Designing a nanobody against a cyclic nucleotide-binding-like protein

The target was a cyclic nucleotide-binding-like protein from Magnetospirillum gryphiswaldense.

Target sequence: MSVPERKTFTKGSVIFKEGESGREAYLLQKGKVRIFKTVSGKRITIGIVQPGQVFGELALLDNGGRMGAAVVEEDALCLVMSKASIDHMMNEAPAGLATLVHSLLGTMRVMGDELAQSKAELEELRKN

Starting nanobody, numbered sequentially rather than by an antibody scheme: QVKLEESGGGLVQAGGSLRLSCAASGSNLLDLIIGWFRQAPGKEREFVADIEVAGNAPYYADSVKGRFTIYRDNYKNTVYLQMNSLKPEDTAVYYCNAVNIKIYKMYWGQGTQVTVSS

The predicted pose of the binder on its target:
């Protein structure tokens, strides 16, 4: 019935900013997207999204903010995943699976923060 | 689990036509968007066209609009790309691609060569 929404982004576009609330996530069909966090005014890469990968979903799954900013590195074509679509999937999932997903989300947010902090410290040490 | 098999590639003169086929097999085929990307030597893979299997809704890149037509065969689980008014710039390996819009999983075919001579 409904056709999934498509979005295109040119190189250099910002898809979302760190900490924003989110209403949609994306499946990358073509292109390249960088995920980064800002630590002490520096942009620290915490992930690279390749075609076939989903990104931006954490904010929708736990209603937290975007874990990092998403910036387009190569012109991108994305299939949009609505919050309603994600909520429906989670509501249909066995309760045990939903619990495991939420546990993994918590772990991923902590690891993302620690990775960004560690990379920023390493970059500071390398200045000498 | 989805498998995609392309066919119909070949050599054709500029101004000519070819029809590519992508046969899909596996489960949940009605949940797919199926289409084509292409990659010329030394260039990035680019989107050509796709079609939502259930809704029969085609979508085209601007560079092929009006020249290419994508459509499906309900009984063979096959998507066709009719390529008319071919140009040397259309020379590429054409890859079938599918996305399951319920689970957001993406699949690729092996590719079929299209060569357009001047």
């Amino acid at each position: 019935m409904s056709v999934p929404e498509r979005k295109t982004f040119t190189k250099g576009s910002v898809i979302f900013k760190e900490g924003e609330s989110g209403r949609e996530a994306y499946l990358l069909q073509k292109g390249k997207v960088r995920i980064f966090k800002t630590v002490s005014g520096k942009r620290i890469t915490i992930g690279i999204v390749q075609p076939g990968q989903v990104f931006g979903e954490l904010a929708l799954l736990d209603n937290g903010g975007r874990m990092g900013a998403a910036v387009v590195e190569e012109d991108a074509l994305c299939l949009v995943m609505s919050k309603a679509s994600i909520d429906h999937m989670m509501n249909e999932a066995p309760a045990g699976l939903a619990t495991l997903v939420h546990s993994l989300l918590g772990t991923m947010r902590v690891m993302g923060d620690e990775l960004a902090q560690s990379k920023a410290e390493l970059e500071e040490l390398r200045k000498n | 689990q989805v498998k995609l098999e392309e066919s119909g590639g070949g050599l054709v003169q500029a101004g000519g036509s070819l029809r590519l086929s992508c046969a899909a097999s596996g489960s949940n085929l009605l949940d797919l968007i199926i289409g084509w990307f292409r990659q010329a030597p030394g260039k990035e893979r680019e989107f050509v066209a796709d079609i939502e299997v259930a809704g029969n809704a085609p979508y085209y890149a601007d560079s092929v609009k009006g020249r290419f037509t994508i459509y499906r065969d309900n009984y063979k689980n096959t998507v066709y790309l009719q390529m008319n008014s071919l140009k040397p710039e259309d020379t590429a390996v054409y890859y079938c691609n599918a996305v399951n819009i319920k689970i957001y999983k993406m699949y690729w075919g092996q590719g079929t060569q299209v060569t357009v001579s001047s």

Every structure and binding outcome described here was predicted by computation, not measured.

The first candidate changed the binder's tyrosine 104 to aspartate in CDR3, where the ring had rested on target Met81 and Met89. With this edit in place, predicted affinity was far lower. No reliable bound arrangement emerged, probably because a small charged group suited these nonpolar methionines poorly.

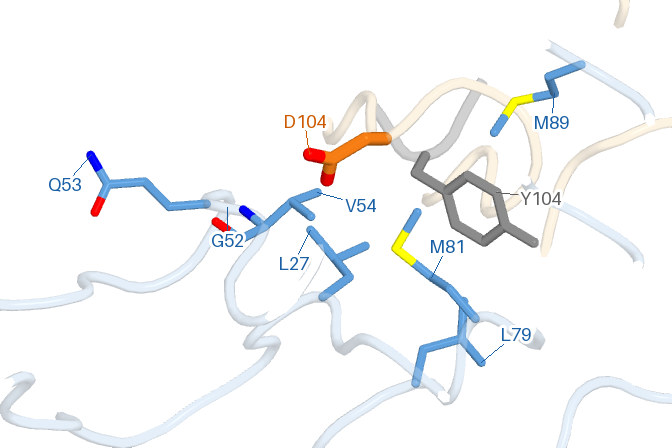
Tyrosine 104 (gray) to aspartate (orange), overlaid on the earlier pose, with target residues including Met81 and Met89 in blue. Only one of the repeated predictions is pictured each time, with dashes for its possible hydrogen bonds; the discussion ignores those that don't recur across predictions.

The second candidate changed isoleucine 33 to leucine in CDR1, tyrosine 59 to serine in CDR2 and tyrosine 104 to glutamine. The old residues had touched target Pro4, Arg6 and the methionine pair, respectively. This variant was predicted to bind less strongly than the incumbent, the best design so far. Leu33 added target Leu79, Ser59 lost Arg6, and Gln104 traded Met89 for Val54. Losing either aromatic ring could have been responsible.

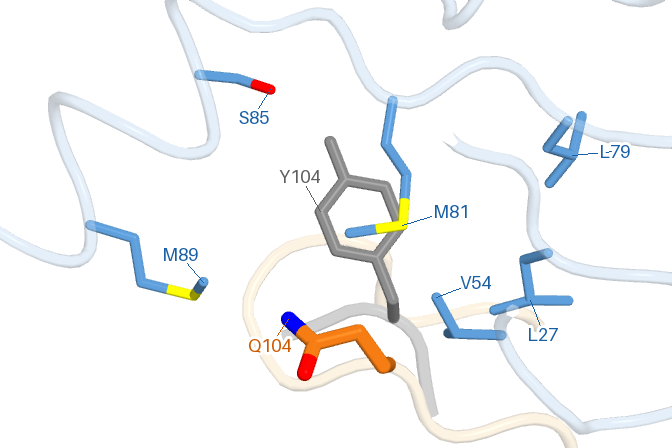
Tyrosine 104 to glutamine, with target Val54, Met81 and Met89.

The third candidate changed the same residues: isoleucine 33 and tyrosine 59 to phenylalanine, and tyrosine 104 to arginine. The nanobody was now predicted to bind far less readily. It could not be placed with confidence, and although a charge at 104 was again suspect, that edit was not isolated.

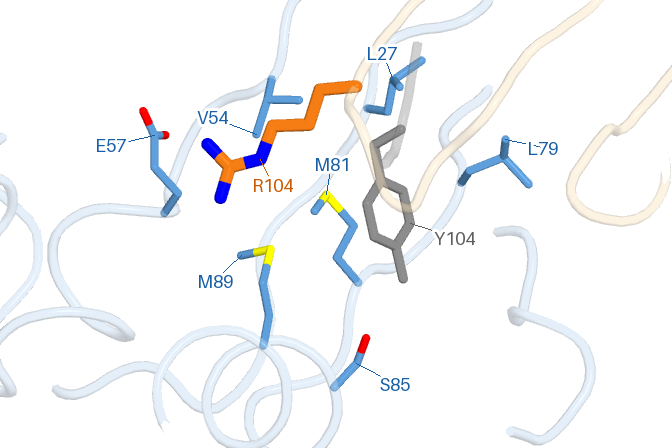
Tyrosine 104 to arginine, with target Glu57, Met81 and Met89.

Next came tyrosine 59 to arginine and, in CDR3, lysine 102 to serine. The tyrosine had lain against target Arg6, while the lysine grazed Met89. The prediction was weakened binding relative to the incumbent. Ser102 still grazed Met89. Arg59 hydrogen-bonded to the target's Pro4 backbone but sat near Arg6, where repulsion may have outweighed that gain.

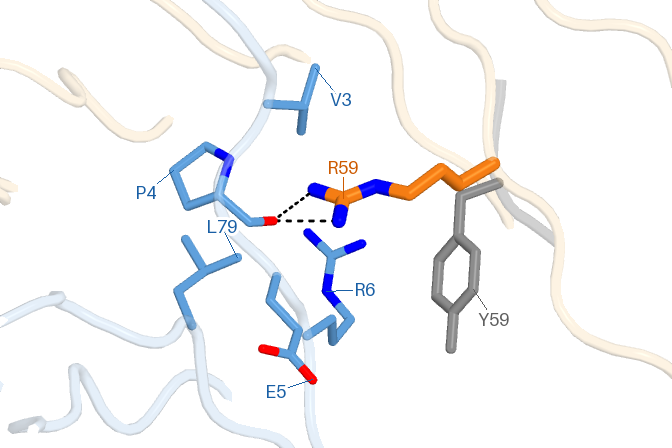
Tyrosine 59 to arginine, with target Pro4 and Arg6.

The fifth candidate changed aspartate 50 to tyrosine in CDR2 and asparagine 97 to arginine in CDR3. Asp50 had formed a salt bridge with target Arg6, and Asn97 had brushed target Gln29. Once both edits were present, computed affinity fell sharply. No dependable complex emerged, plausibly because the charge pair was gone and both replacements were bulky.

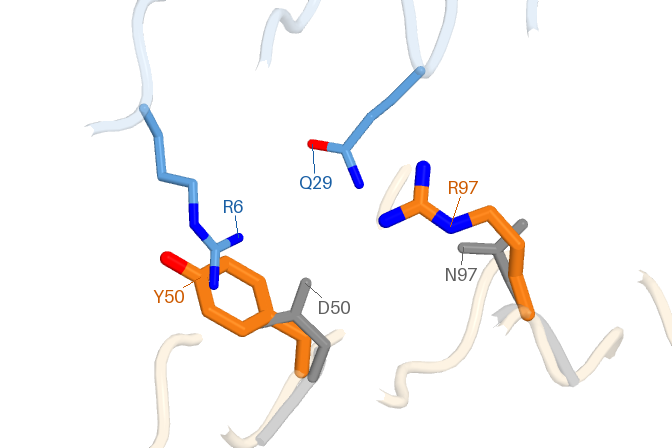
Aspartate 50 to tyrosine and asparagine 97 to arginine, overlaid on the earlier pose beside target Arg6 and Gln29.

The sixth candidate changed glutamate 52 to arginine and alanine 57 to lysine. Both CDR2 residues had met target Val3, the alanine only faintly. The variant was expected to bind about as strongly as the incumbent, which was retained. Arg52 still lay against Val3 and Lys57 found no lasting partner, suggesting that charge mattered little here.

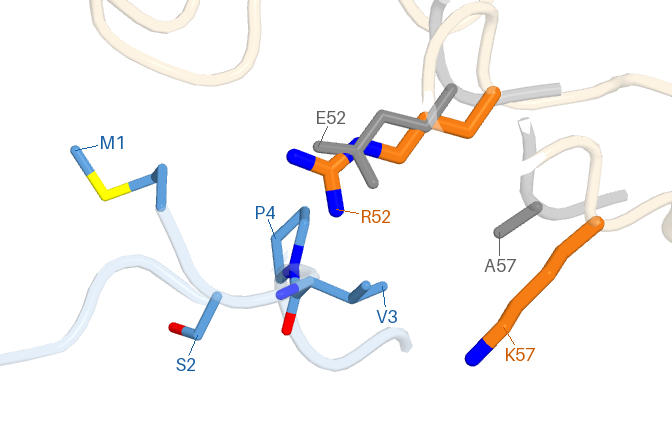
Glutamate 52 to arginine and alanine 57 to lysine, with target Met1 through Pro4.

The seventh candidate changed alanine 57 to valine and, in CDR3, isoleucine 101 to tyrosine and methionine 106 to phenylalanine. On the target, the alanine had grazed Val3, the isoleucine had touched Pro4, and the methionine Pro51 and Gly52. The nanobody was expected to bind much as before, and the edits were dropped. Tyr101 added target Leu79, and Phe106 met target Leu27, Gln29 and Gly52. Packing lost by the binder's Tyr59 and Val99 may have offset these gains.

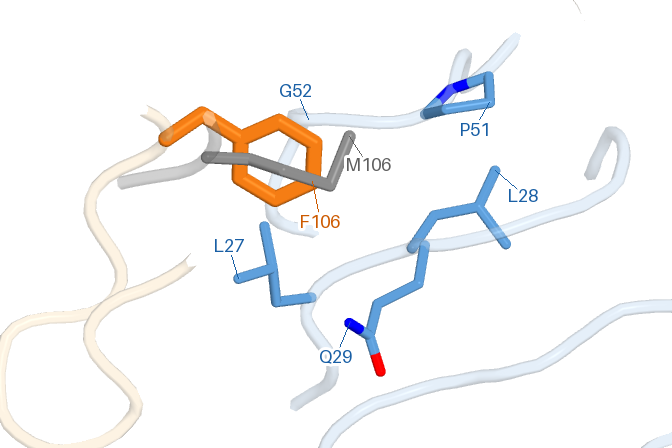
Methionine 106 to phenylalanine, with target Leu27, Gln29 and Gly52.

The eighth candidate paired isoleucine 33 to leucine with glycine 55 to valine in CDR2. Ile33 had touched target Pro4, while Gly55 had no regular partner. Binding was predicted to improve, and this became the incumbent. Leu33 moved onto target Leu79, Val55 grazed target Met1, and the binder's framework Phe37 gained target Leu77. Leucine's different branching perhaps fitted the nonpolar strand surface better, though neither edit was tested alone.

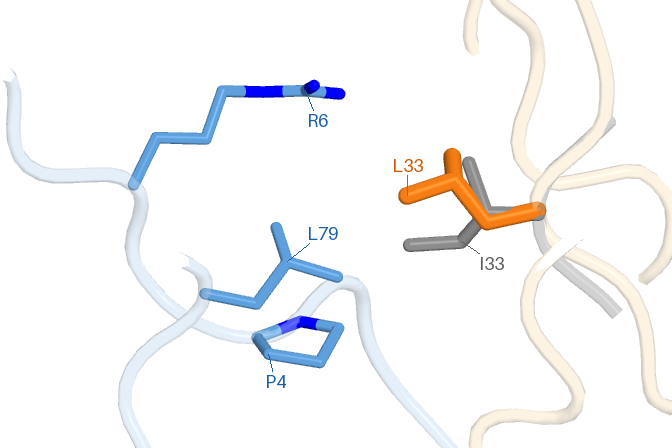
Isoleucine 33 to leucine, with target Pro4, Arg6 and Leu79.

The ninth candidate changed leucine 33 to aspartate at that contact with target Leu79. With aspartate in the sequence, modelled affinity was much lower. Asp33 formed a salt bridge with target Arg6 and a hydrogen bond to Gln29, but the binder shifted. Its Phe37 left target Gln29 and Leu77, and its Glu44 lost a salt bridge to target Lys30. The new polar contacts apparently could not repay these losses.

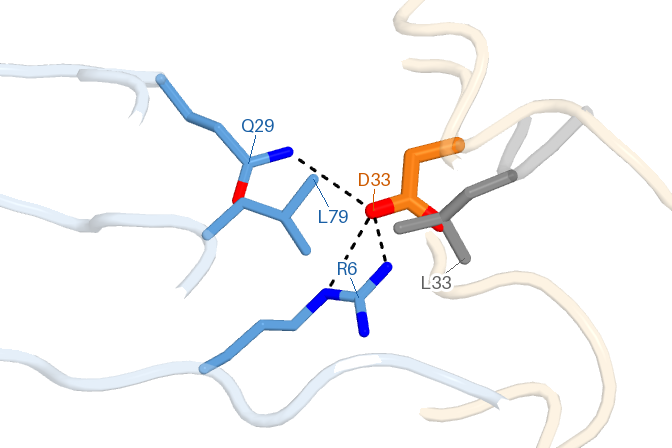
Leucine 33 to aspartate, with target Arg6, Gln29 and Leu79.

The tenth candidate changed tyrosine 104 to tryptophan. In the incumbent, the tyrosine touched target Pro4 and Met81. The tryptophan variant was predicted to bind more strongly, and it was carried forward. Trp104 kept both contacts and added target Leu27, Leu79, Val80 and Met89. Its larger ring system likely covered this hydrophobic patch more completely.

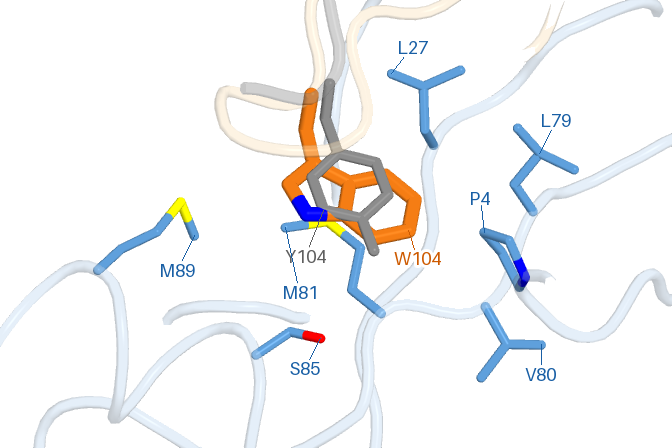
Tyrosine 104 to tryptophan, with target Leu27, Leu79, Val80, Met81 and Met89.

The eleventh candidate changed aspartate 50 to tyrosine, glutamate 52 to histidine and tryptophan 104 to isoleucine. These had held, respectively, target Arg6, Val3 with its backbone, and the hydrophobic patch. The edited nanobody was predicted to bind far less readily. Its placement was uncertain, plausibly because the salt bridge and the broad ring disappeared together.

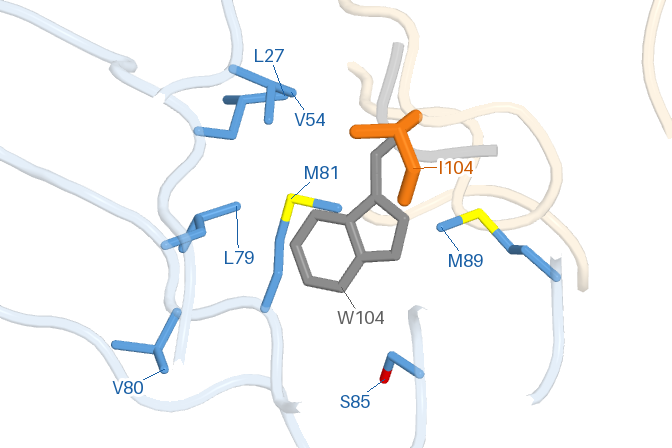
Tryptophan 104 to isoleucine, overlaid on the earlier pose beside target Leu79, Met81 and Met89.

The twelfth candidate changed aspartate 50 to serine, glutamate 52 to aspartate and, in CDR3, valine 99 to threonine. The acids had engaged target Arg6 and Val3, and the valine Leu27 and Leu79. Computed binding was greatly weakened relative to the incumbent. Ser50 offered Arg6 only a hydrogen bond, Asp52 lost the hydrogen bond to Val3's backbone, and Thr99 kept only Leu79. The missing salt bridge was a likely contributor.

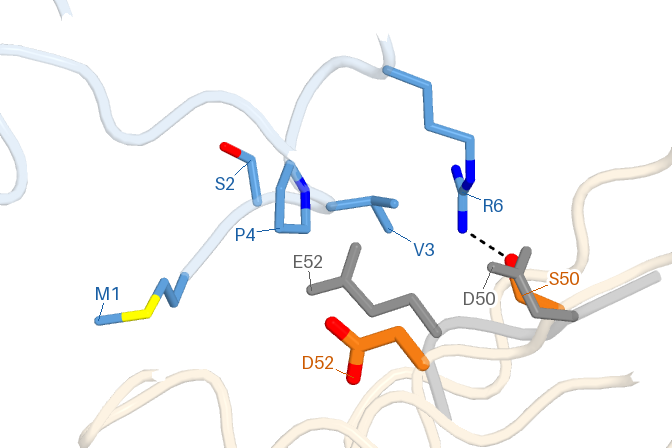
Glutamate 52 to aspartate and aspartate 50 to serine, with target Val3 and Arg6.

The thirteenth candidate changed glutamate 52 to threonine, alanine 54 to serine and isoleucine 101 to leucine. Glu52 had held target Val3 and Ile101 target Pro4, while Ala54 in CDR2 had no steady partner. With these edits, expected affinity rose, and all three were kept. Thr52 stayed against Val3 without the backbone bond, Ser54 hydrogen-bonded to the backbone of target Met1, and Leu101 touched Met1 and Pro4. Together they may have gripped the target's N-terminal loop better.

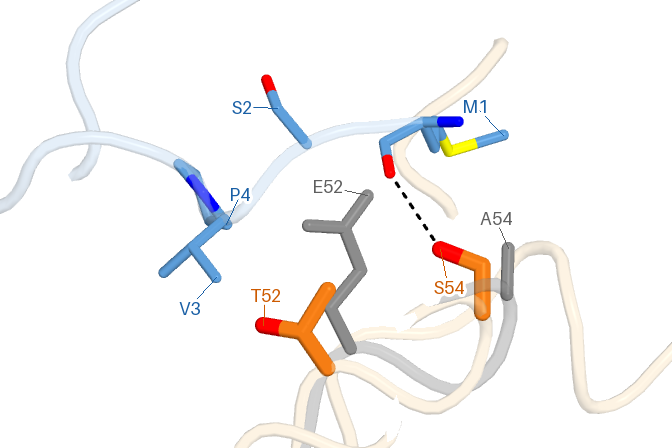
Glutamate 52 to threonine and alanine 54 to serine, with target Met1 and Val3.

The fourteenth candidate changed leucine 33 to arginine, threonine 52 to valine and leucine 101 to threonine. Their target partners had been Leu79, Val3, and Met1 with Pro4. This variant was expected to bind less strongly. Arg33 kept Leu79 and hydrogen-bonded to Pro4's backbone but approached the like charge of target Arg6. Val52 kept Val3, while the binder's Ser54, Thr101 and Lys102 all lost Met1. Either repulsion or the loosened loop could have explained the decline.

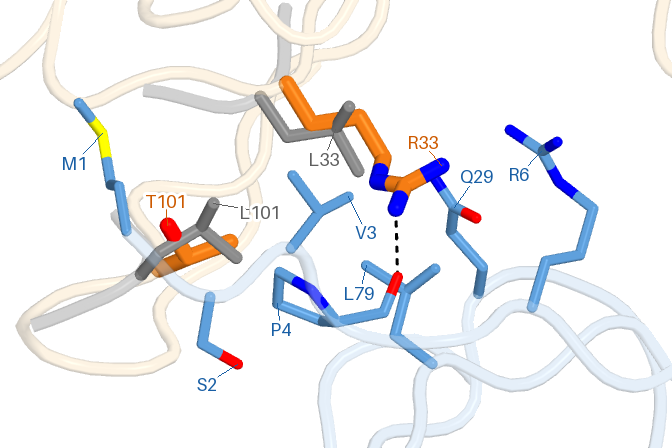
Leucine 33 to arginine and leucine 101 to threonine, with target Met1, Pro4, Arg6 and Leu79.

The fifteenth candidate changed leucine 33, still resting on target Leu79, to glycine. The nanobody was now predicted to bind much less readily. Gly33 made no lasting contact, and Thr52 slipped off target Val3. Leucine's nonpolar bulk probably helped seat the binder, and glycine may also have made its backbone more flexible.

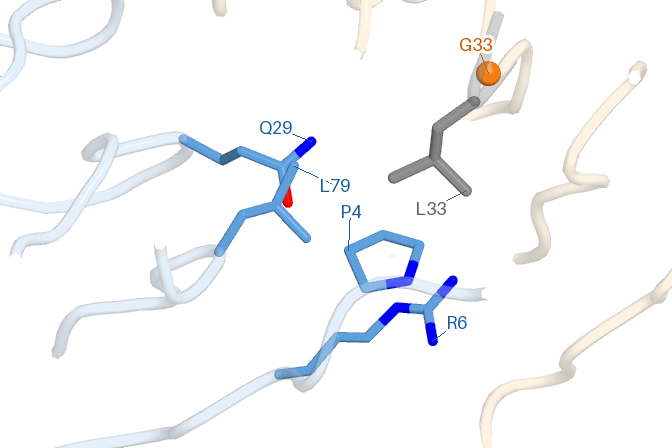
Leucine 33 to glycine, with target Pro4, Arg6 and Leu79.

The sixteenth candidate changed aspartate 50 to asparagine and asparagine 97 to serine. Asp50 had paired with target Arg6, and Asn97 by now hydrogen-bonded to target Gln29. The computed verdict was weaker binding than the incumbent's. Both contacts vanished. Asparagine resembles aspartate in size but is neutral, which pointed to a need for charge at 50, although the lost Gln29 bond could also have mattered.

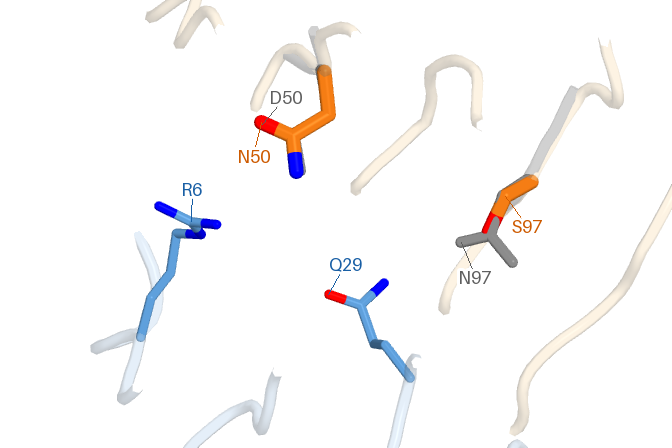
Aspartate 50 to asparagine and asparagine 97 to serine, with target Arg6 and Gln29.

The seventeenth candidate changed tyrosine 59, which lay against target Arg6, to leucine. Once leucine was in place, predicted affinity was essentially unchanged, and the incumbent stayed. Leu59 preserved the contact, suggesting that packing there did not require an aromatic ring.

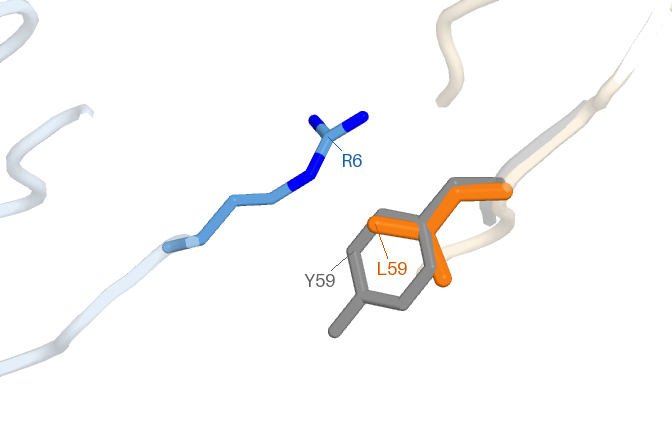
Tyrosine 59 to leucine, with target Arg6.

The eighteenth candidate changed aspartate 50 to phenylalanine and leucine 101 to tyrosine. The aspartate had bridged to target Arg6, and the leucine had touched Met1 and Pro4. The variant was predicted to bind far less strongly. Phe50 lay against target Arg6 and Gln29, and Tyr101 kept the leucine's partners, but the binder's Ser54 lost its bond to Met1. Packing seemed a poor substitute for the salt bridge.

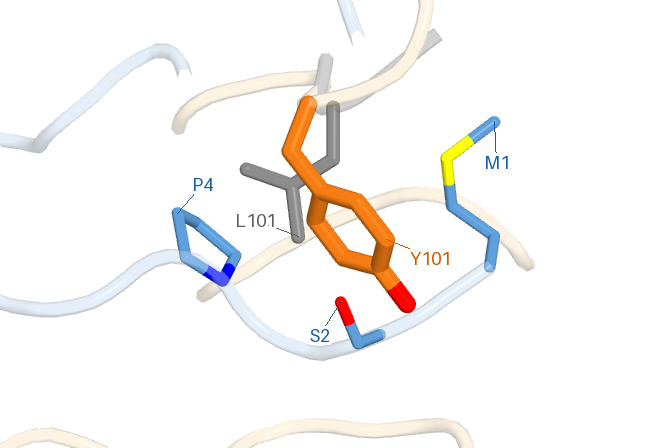
Leucine 101 to tyrosine, with target Met1, Ser2 and Pro4.

The best design overall was the thirteenth candidate, which carried Leu33, Thr52, Ser54, Val55, Leu101 and Trp104. It was predicted to bind far better than the starting nanobody, with a confidently modelled interface.

Final sequence: QVKLEESGGGLVQAGGSLRLSCAASGSNLLDLLIGWFRQAPGKEREFVADITVSVNAPYYADSVKGRFTIYRDNYKNTVYLQMNSLKPEDTAVYYCNAVNLKIWKMYWGQGTQVTVSS

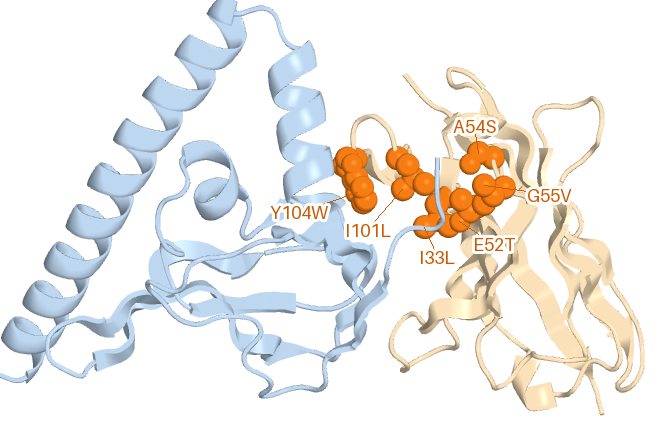
The whole final complex, with the target pale blue, the binder pale orange and side chains that differ from the start as orange spheres.

The predictions most clearly favored a large aromatic residue at binder position 104, ideally tryptophan, over target Leu27, Leu79, Val80, Met81 and Met89, and an aliphatic residue such as leucine at 33 against target Leu79. They also favored aspartate at 50 opposite target Arg6: every candidate lacking it fared worse, though each carried other edits too. Thr52, Ser54 and Leu101 were favored as a group along the target's N-terminal loop. The binder's Phe37, Glu44, Phe47, Asn97, Val99 and Met106 supplied supporting contacts, and position 59 accepted tyrosine or leucine. The predictions argued against small or charged residues at 104, glycine or a charge at 33, removing the acid at 50, and placing arginine at 33 or 59 beside target Arg6.